Designing a nanobody against a BrnT family toxin

The target is a BrnT family toxin from Aphanothecaceae.

Target sequence: MQIGYDPQKNQKNIVERGLPFDNVIFLNWEQALIRIDDRKDYGEVRYNAFAIGEDGKAYSVTFTIRGDVVWIISFRRARDKERRLYEQRS

Starting nanobody and first template (both chains are numbered sequentially): QVQLVESGGGLVQAGGSLRLSCAASGSTSGIEIMGWYRQAPGKQRELVAVISTDGATKYADSVEGRSTISSDNAKNTVYLQLSSLKPEDTAVYYCNARSALTALFGRGANYWGQGTQVTVSS

The two are predicted to dock like this:
Amino acid sequence: MQIGYDPQKNQKNIVERGLPFDNVIFLNWEQALIRIDDRKDYGEVRYNAFAIGEDGKAYSVTFTIRGDVVWIISFRRARDKERRLYEQRS
Amino acid sequence: QVQLVESGGGLVQAGGSLRLSCAASGSTSGIEIMGWYRQAPGKQRELVAVISTDGATKYADSVEGRSTISSDNAKNTVYLQLSSLKPEDTAVYYCNARSALTALFGRGANYWGQGTQVTVSS
């Protein structure tokens, strides 16, 4: 699998959040909570992932899949609400 | 499956350098990340440095600026160059090779080497 993204969105995320989109590879995808984002018709299937990083912090990733490419739409720290939903899963 | 063999550890004086190597053999399909973690006596295993197949890297703060991770995909080998070594770097260094995004398709894998001792004398 490869990572793809809009370079301008990636640069903005680096400047504003310190989170290069390439760094999503280092999240714990094996234990991630992933859901389909069906709030709108985006013209493609979008996913929301909640995952823990190497630093023990929780992150939220919105992405779509285009062939062998995981296309990153957003990458940020998870909100407290999202963390609580992850902790309730079993 | 996959076997990981570390080499390059040993005894070195403070201020010195070491180059660790980790060679992967076996079926490496689905491996997206390789690198090193370390564990000192009485402490938990911690990140040192990792590299993805696309060349993205992540370093622990404690080694950033004095370490470089690189890969030779033709040999399925990753290298960690450590410099300006300190007694605090004394630990067993474990190679790790794992899936990341491939786990989205149910093909996750996670392999560990046996470890190589690095001892830094003052």

All structures and binding outcomes here are computed predictions, not measurements.

1. The nanobody's Asp54, in CDR2, has no steady target contact, while its Arg98, in CDR3, forms a salt bridge with the target's Glu54. What does D54N/R98S do? Result: The variant is a much poorer predicted binder, with no reliable docking. Serine cannot replace the salt bridge, a plausible cause, though neither mutation is tested alone.

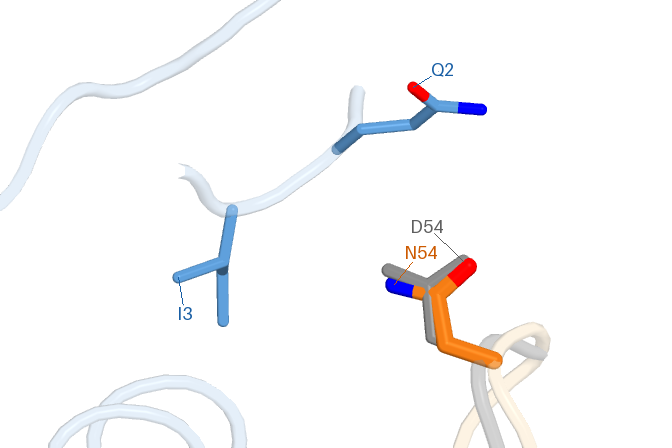
D54N overlaid on the template's pose near target Gln2 and Ile3, with the old side chain gray, the new one orange and target residues blue. Only one of the repeated predictions is pictured each time, with dashes for its possible hydrogen bonds; the text follows the consensus of the predictions, so the two can differ.

2. In CDR1, Glu32 grazes the target's Met1 and Ile25. CDR2's Ser52 rests on target Ile25, and Arg98 pairs with target Glu54. How does E32D/S52F/R98Y fare? Result: It is a far poorer predicted binder and finds no convincing pose. The charge pair is again removed, and phenylalanine may crowd a space that suits serine.

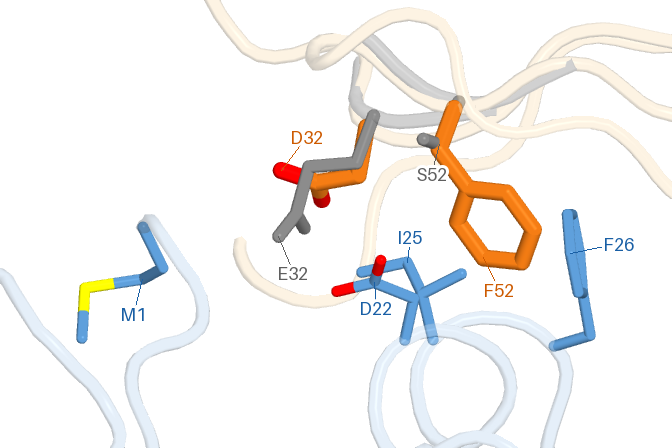
S52F and E32D overlaid on the template's pose, with target Met1, Asp22, Ile25 and Phe26.

3. Leu101 in CDR3 nestles among the target's Met1, Ile3, Ile25, Trp29 and Val70. What happens with L101N? Result: This one mutation gives a much poorer predicted binder whose placement is uncertain. Asparagine is close to leucine in size, but its amide probably finds too few hydrogen-bond partners in this greasy pocket.

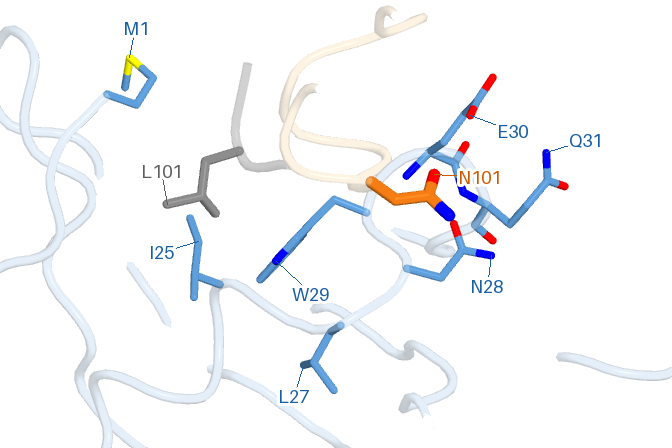
L101N overlaid on the template's pose, with target Met1, Ile25 and Trp29.

4. CDR1's Ile33 lies against target Ile25 and Phe26. In CDR3, Leu104 touches target Trp29 and Phe63, and Phe105 touches target Met1 and Ile65. What comes of I33R/L104V/F105Y? Result: No dependable complex emerges for this much poorer predicted binder. A charge on a hydrophobic patch, a shorter side chain and an added hydroxyl could each contribute.

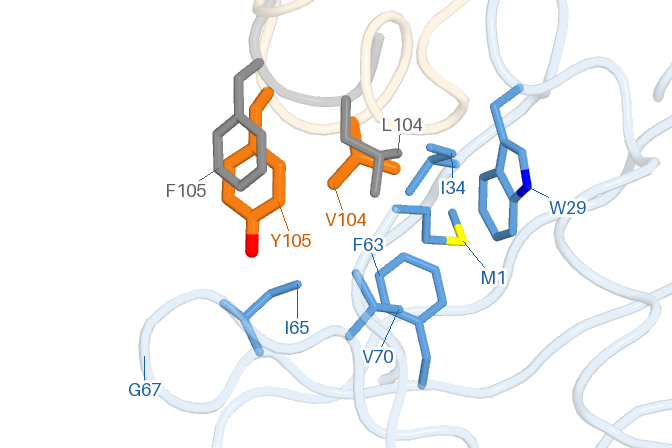
L104V and F105Y, with target Met1, Trp29, Phe63 and Ile65.

5. F105Y alone adds a hydroxyl to the ring that meets target Met1 and Ile65. Does it help or hurt? Result: The variant is a poorer predicted binder. Tyr105 keeps Met1 but loses Ile65, perhaps because the hydroxyl sits awkwardly there. The drop is smaller than in variant 4, implicating the other mutations in that set too.

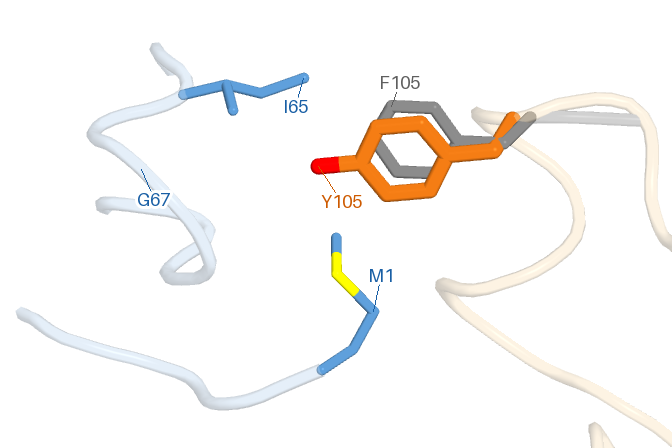
F105Y, with target Met1, Ile65 and Gly67.

6. Glu32 only brushes target Met1 and Ile25, whereas Leu104 sits against target Trp29 and Phe63. What is the effect of E32G/L104M? Result: The pair makes a far poorer predicted binder, without a trustworthy pose. Glycine may loosen CDR1, or flexible methionine may fit the aromatic surface less well than branched leucine.

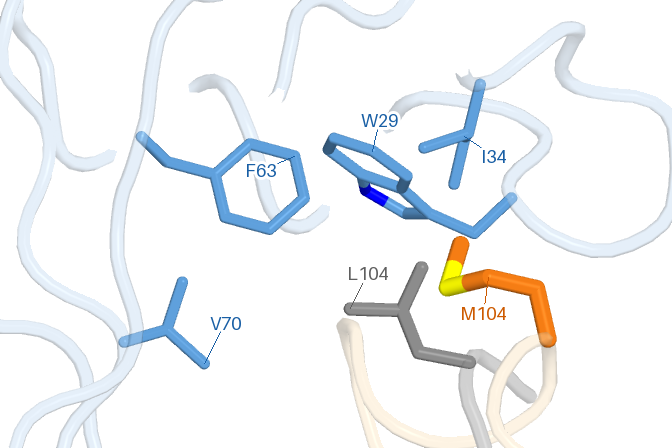
L104M, with target Trp29, Ile34, Phe63 and Val70.

7. Ala100 in CDR3 sets its methyl group against target Ile25. How does the longer side chain of A100M do? Result: It yields a much poorer predicted binder that cannot be placed with confidence. Methionine is hydrophobic too, so lack of room is the likely problem.

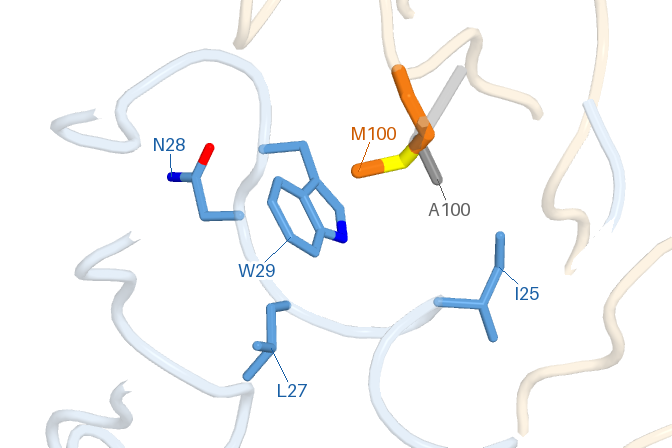
A100M overlaid on the template's pose, with target Ile25, Leu27, Asn28 and Trp29.

8. Along CDR3, Arg98 pairs with target Glu54, Ala100 touches target Ile25, and Thr102 skims target Met1. What follows from R98Y/A100D/T102Y? Result: Another far poorer predicted binder, again with no settled pose. Losing the salt bridge and putting a carboxylate beside Ile25 are both plausible costs, which obscure any effect of Tyr102.

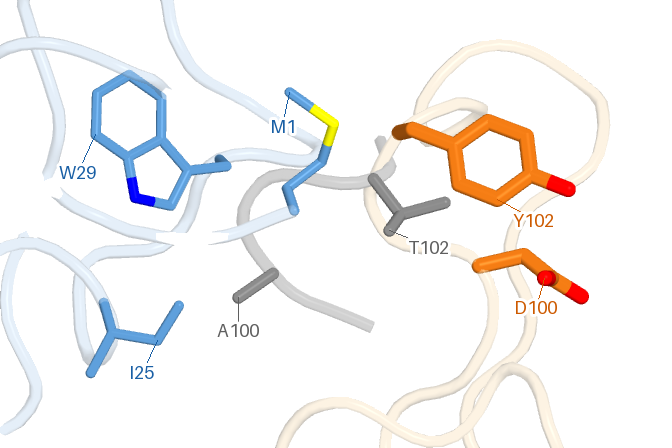
T102Y and A100D overlaid on the template's pose, with target Met1, Ile25 and Trp29.

9. Gly108 in CDR3 makes no lasting contact with the target. What does G108A change? Result: The variant is a better predicted binder and becomes the template. Ala108 now rests against target Glu30. Its methyl group adds a little contact surface and may also steady the loop, since alanine allows fewer backbone conformations than glycine.

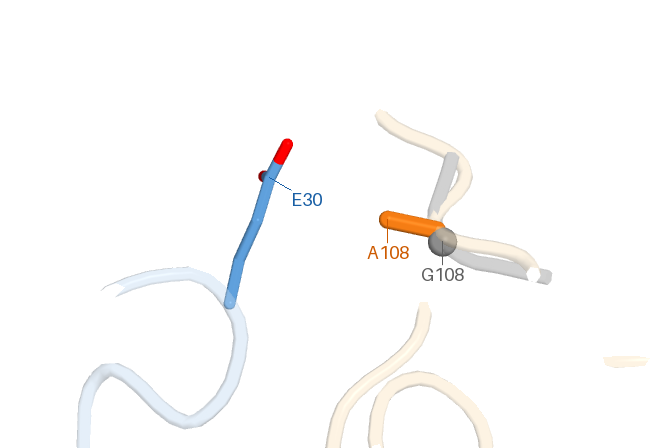
G108A, with target Glu30.

10. In CDR2, Ala56 touches target Phe26, and Thr57 grazes target Asn23 and Phe26. Phe105 still meets target Met1 and Ile65. Where does A56L/T57W/F105L land? Result: It is about as good a predicted binder as the template, which stays. Leu56 reaches target Asp22 as well as Phe26, Trp57 only brushes Phe26, and Leu105 keeps just Met1. Gains and losses may cancel, or each may matter little.

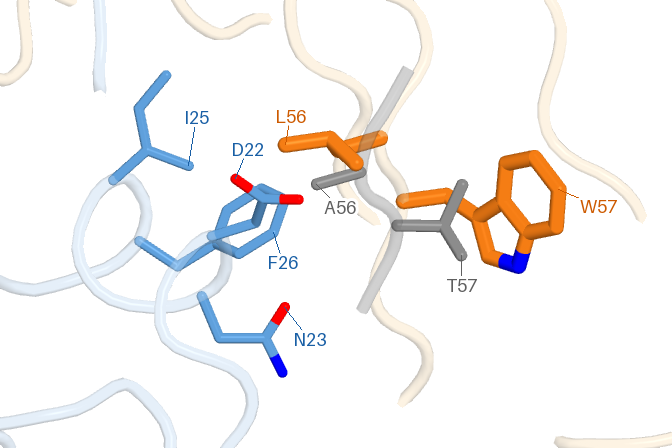
A56L and T57W, with target Asp22, Asn23, Ile25 and Phe26.

11. Leu101 occupies the target's hydrophobic pocket, and in this template Leu104 touches target Trp29, Ile34 and Phe63. How does L101I/L104V compare? Result: It is a much poorer predicted binder. Ile101 loses target Met1, and Val104 loses target Phe63. Both new residues branch close to the backbone, suggesting that shape and reach matter as well as hydrophobicity.

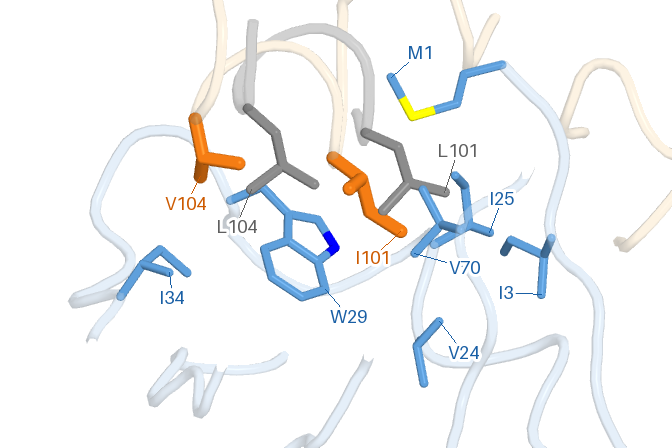
L101I and L104V, with target Met1, Ile3, Ile25, Trp29, Ile34 and Val70.

12. Leu104 lies on target Trp29, Ile34 and Phe63, Phe105 on target Met1 and Ile65, and Ala108 on target Glu30. What does L104K/F105P/A108M bring? Result: The outcome is a far poorer predicted binder with no credible docking. Lysine brings charge to a nonpolar surface, proline constrains the backbone and methionine needs more space, so any of them could be responsible.

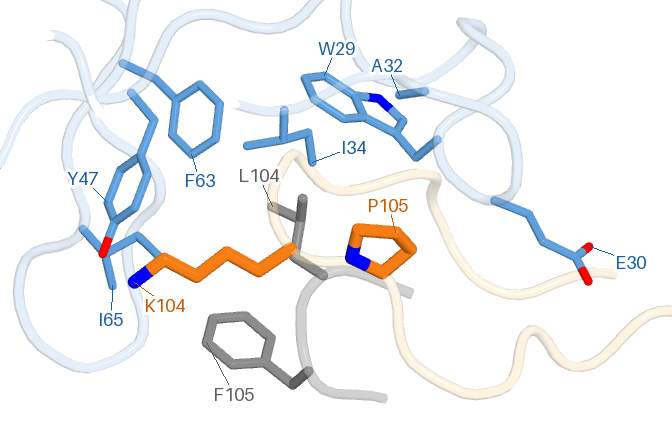
L104K and F105P overlaid on the template's pose, with target Trp29, Ile34, Phe63 and Ile65.

13. Ile33 contacts target Ile25 and Phe26, and Leu101 contacts target Met1, Ile3, Ile25, Trp29 and Val70. What happens when I33V/L101F shrinks one and enlarges the other? Result: A better predicted binder emerges and becomes the template. Val33 keeps both partners, and Phe101 adds target Val24 to leucine's set, although the nanobody's Ala103 loses touch with target Trp29. The ring may fill the pocket more completely, but its effect is not separated from that of Val33.

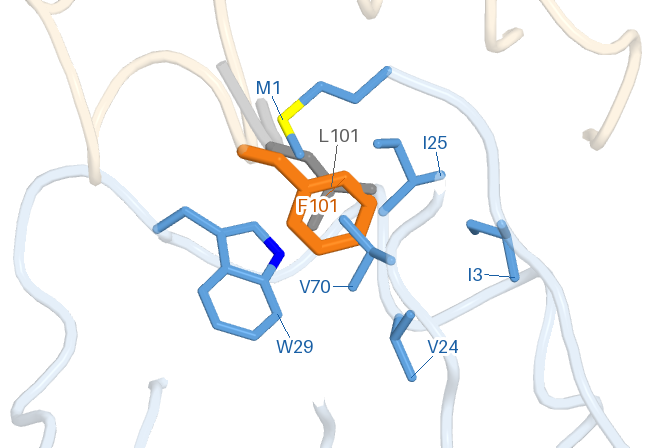
L101F, with target Met1, Ile3, Val24, Ile25, Trp29 and Val70.

14. The nanobody's Asp54 now grazes target Gln2 and Ile3, Phe101 fills the pocket, and Phe105 touches target Met1 and Ile65. How does D54G/F101L/F105R perform? Result: It is neither a better nor a poorer predicted binder, so the template stays. Gly54 has no steady contact, and Leu101 gives up target Val24. Arg105 loses Ile65 but keeps Met1 and hydrogen-bonds to the backbone of target Gly67. Elsewhere, Ala103 regains target Trp29 and Leu104 loses target Ile34. The new hydrogen bond may offset reduced packing.

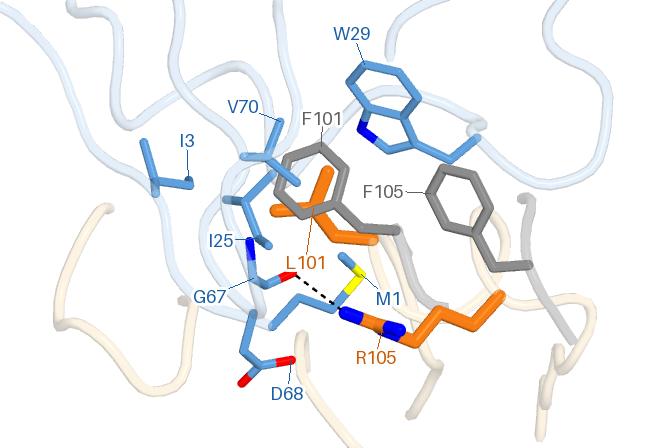
F101L and F105R, with target Met1, Ile25, Trp29, Gly67 and Asp68.

15. Phe101 touches target Met1, Ile3, Val24, Ile25, Trp29 and Val70. What does the larger ring system of F101W do? Result: Tryptophan makes a poorer predicted binder. It loses Met1 while retaining the other partners, which suggests it is too large to sit as phenylalanine does.

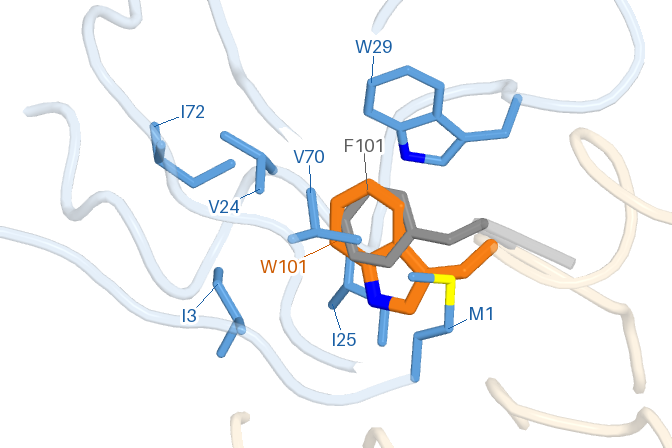
F101W, with target Met1, Ile3, Val24, Ile25, Trp29 and Val70.

16. The template's Asp54 brushes target Gln2 and Ile3, its Thr102 has no stable contact, and its Phe105 meets target Met1 and Ile65. What about D54G/T102Y/F105R? Result: This variant is a better predicted binder and takes over as the template. Gly54 has no steady partner, Tyr102 settles against Met1, and Ala103 regains target Trp29. Arg105 touches Met1, hydrogen-bonds to the target's Gly67 backbone and forms a salt bridge with target Asp68. Arginine seems suited to this spot, with a nonpolar stem for Met1 and a charged tip for the loop. Since variant 14 also carries D54G/F105R, keeping Phe101, adding Tyr102, or both probably matter.

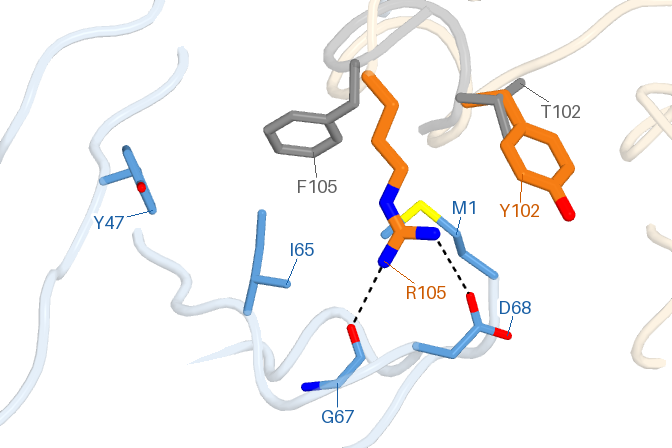
F105R and T102Y, with target Met1, Ile65, Gly67 and Asp68.

17. CDR2's Val50 touches target Phe26, and Ala56 now touches target Asp22 and Phe26. How does V50F/A56L turn out? Result: It is a poorer predicted binder. Both positions keep their partners, but the nanobody's framework Tyr37 no longer packs against target Glu54. Leu56 appears in variant 10 without a net cost, so crowding by Phe50 is the likelier, though unproven, cause.

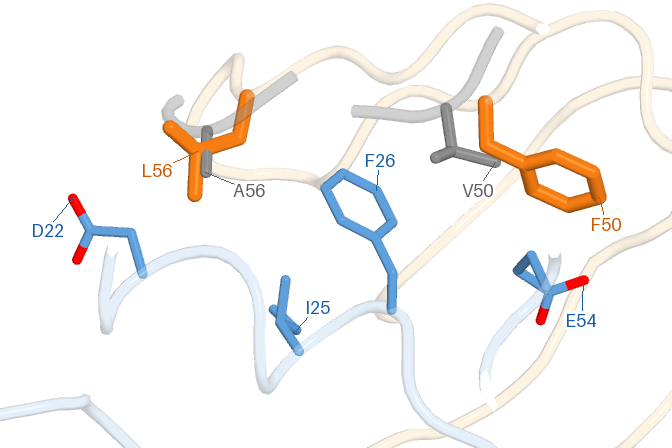
A56L and V50F, with target Asp22, Ile25, Phe26 and Glu54.

18. Ala100 still rests on target Ile25, next to the nanobody's Phe101. What is the effect of A100H? Result: Histidine produces a much poorer predicted binder. It contacts target Trp29 instead of Ile25, while Phe101 loses target Val24 and Leu104 loses Trp29. As with methionine, the added bulk probably does not fit, here displacing neighboring CDR3 residues.

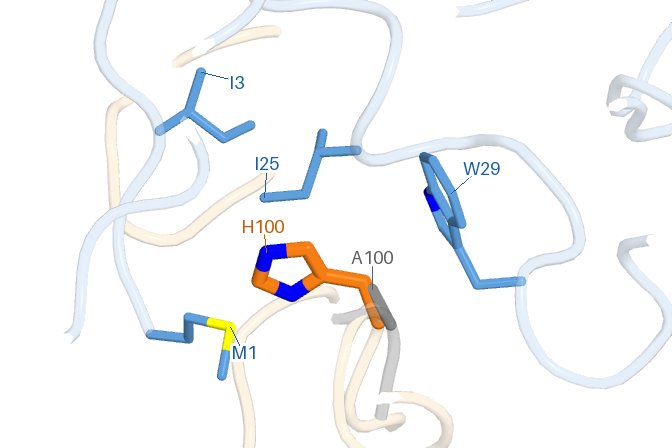
A100H, with target Met1, Ile3, Ile25 and Trp29.

The best design overall is variant 16, which carries I33V/D54G/L101F/T102Y/F105R/G108A. It is a far better predicted binder than the starting nanobody, and its interface is modelled with confidence.

Final sequence: QVQLVESGGGLVQAGGSLRLSCAASGSTSGIEVMGWYRQAPGKQRELVAVISTGGATKYADSVEGRSTISSDNAKNTVYLQLSSLKPEDTAVYYCNARSAFYALRGRAANYWGQGTQVTVSS

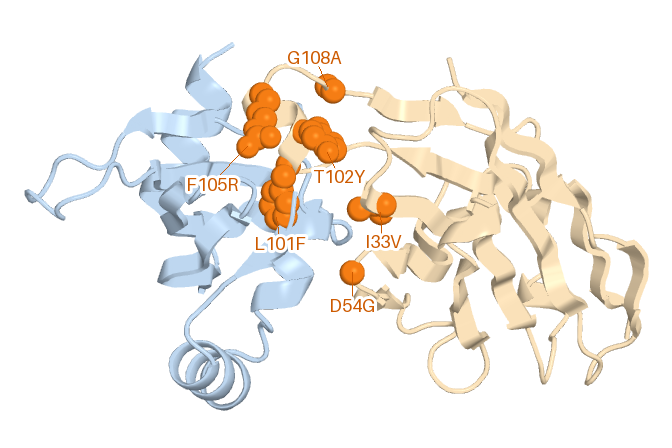
The final complex, with the target pale blue, the nanobody pale orange and side chains that differ from the start as orange spheres.

The predictions favor a nanobody whose CDR3 fits the target's hydrophobic surface closely. Position 101 fills the pocket of target Met1, Ile3, Val24, Ile25, Trp29 and Val70 with leucine or, in the best design, phenylalanine. Position 100 suits a small alanine against target Ile25, and position 104 a leucine against target Trp29 and Phe63. The nanobody's Val33, Val50, Ser52, Ala56 and Lys58 cover target Phe26 and its neighbors.

Around this core, the favored design pairs Arg98 with target Glu54, which also accepts a hydrogen bond from the nanobody's Tyr37. It sets Arg105 against target Gly67 and Asp68, Tyr102 against target Met1, and Ala108 against target Glu30.

The predictions argue against bulk at nanobody position 100, asparagine or tryptophan at 101, and tyrosine at 105. Replacing Arg98 or Leu104, or enlarging Val50 or Ser52, also looks risky, although those mutations are only seen in combination with others.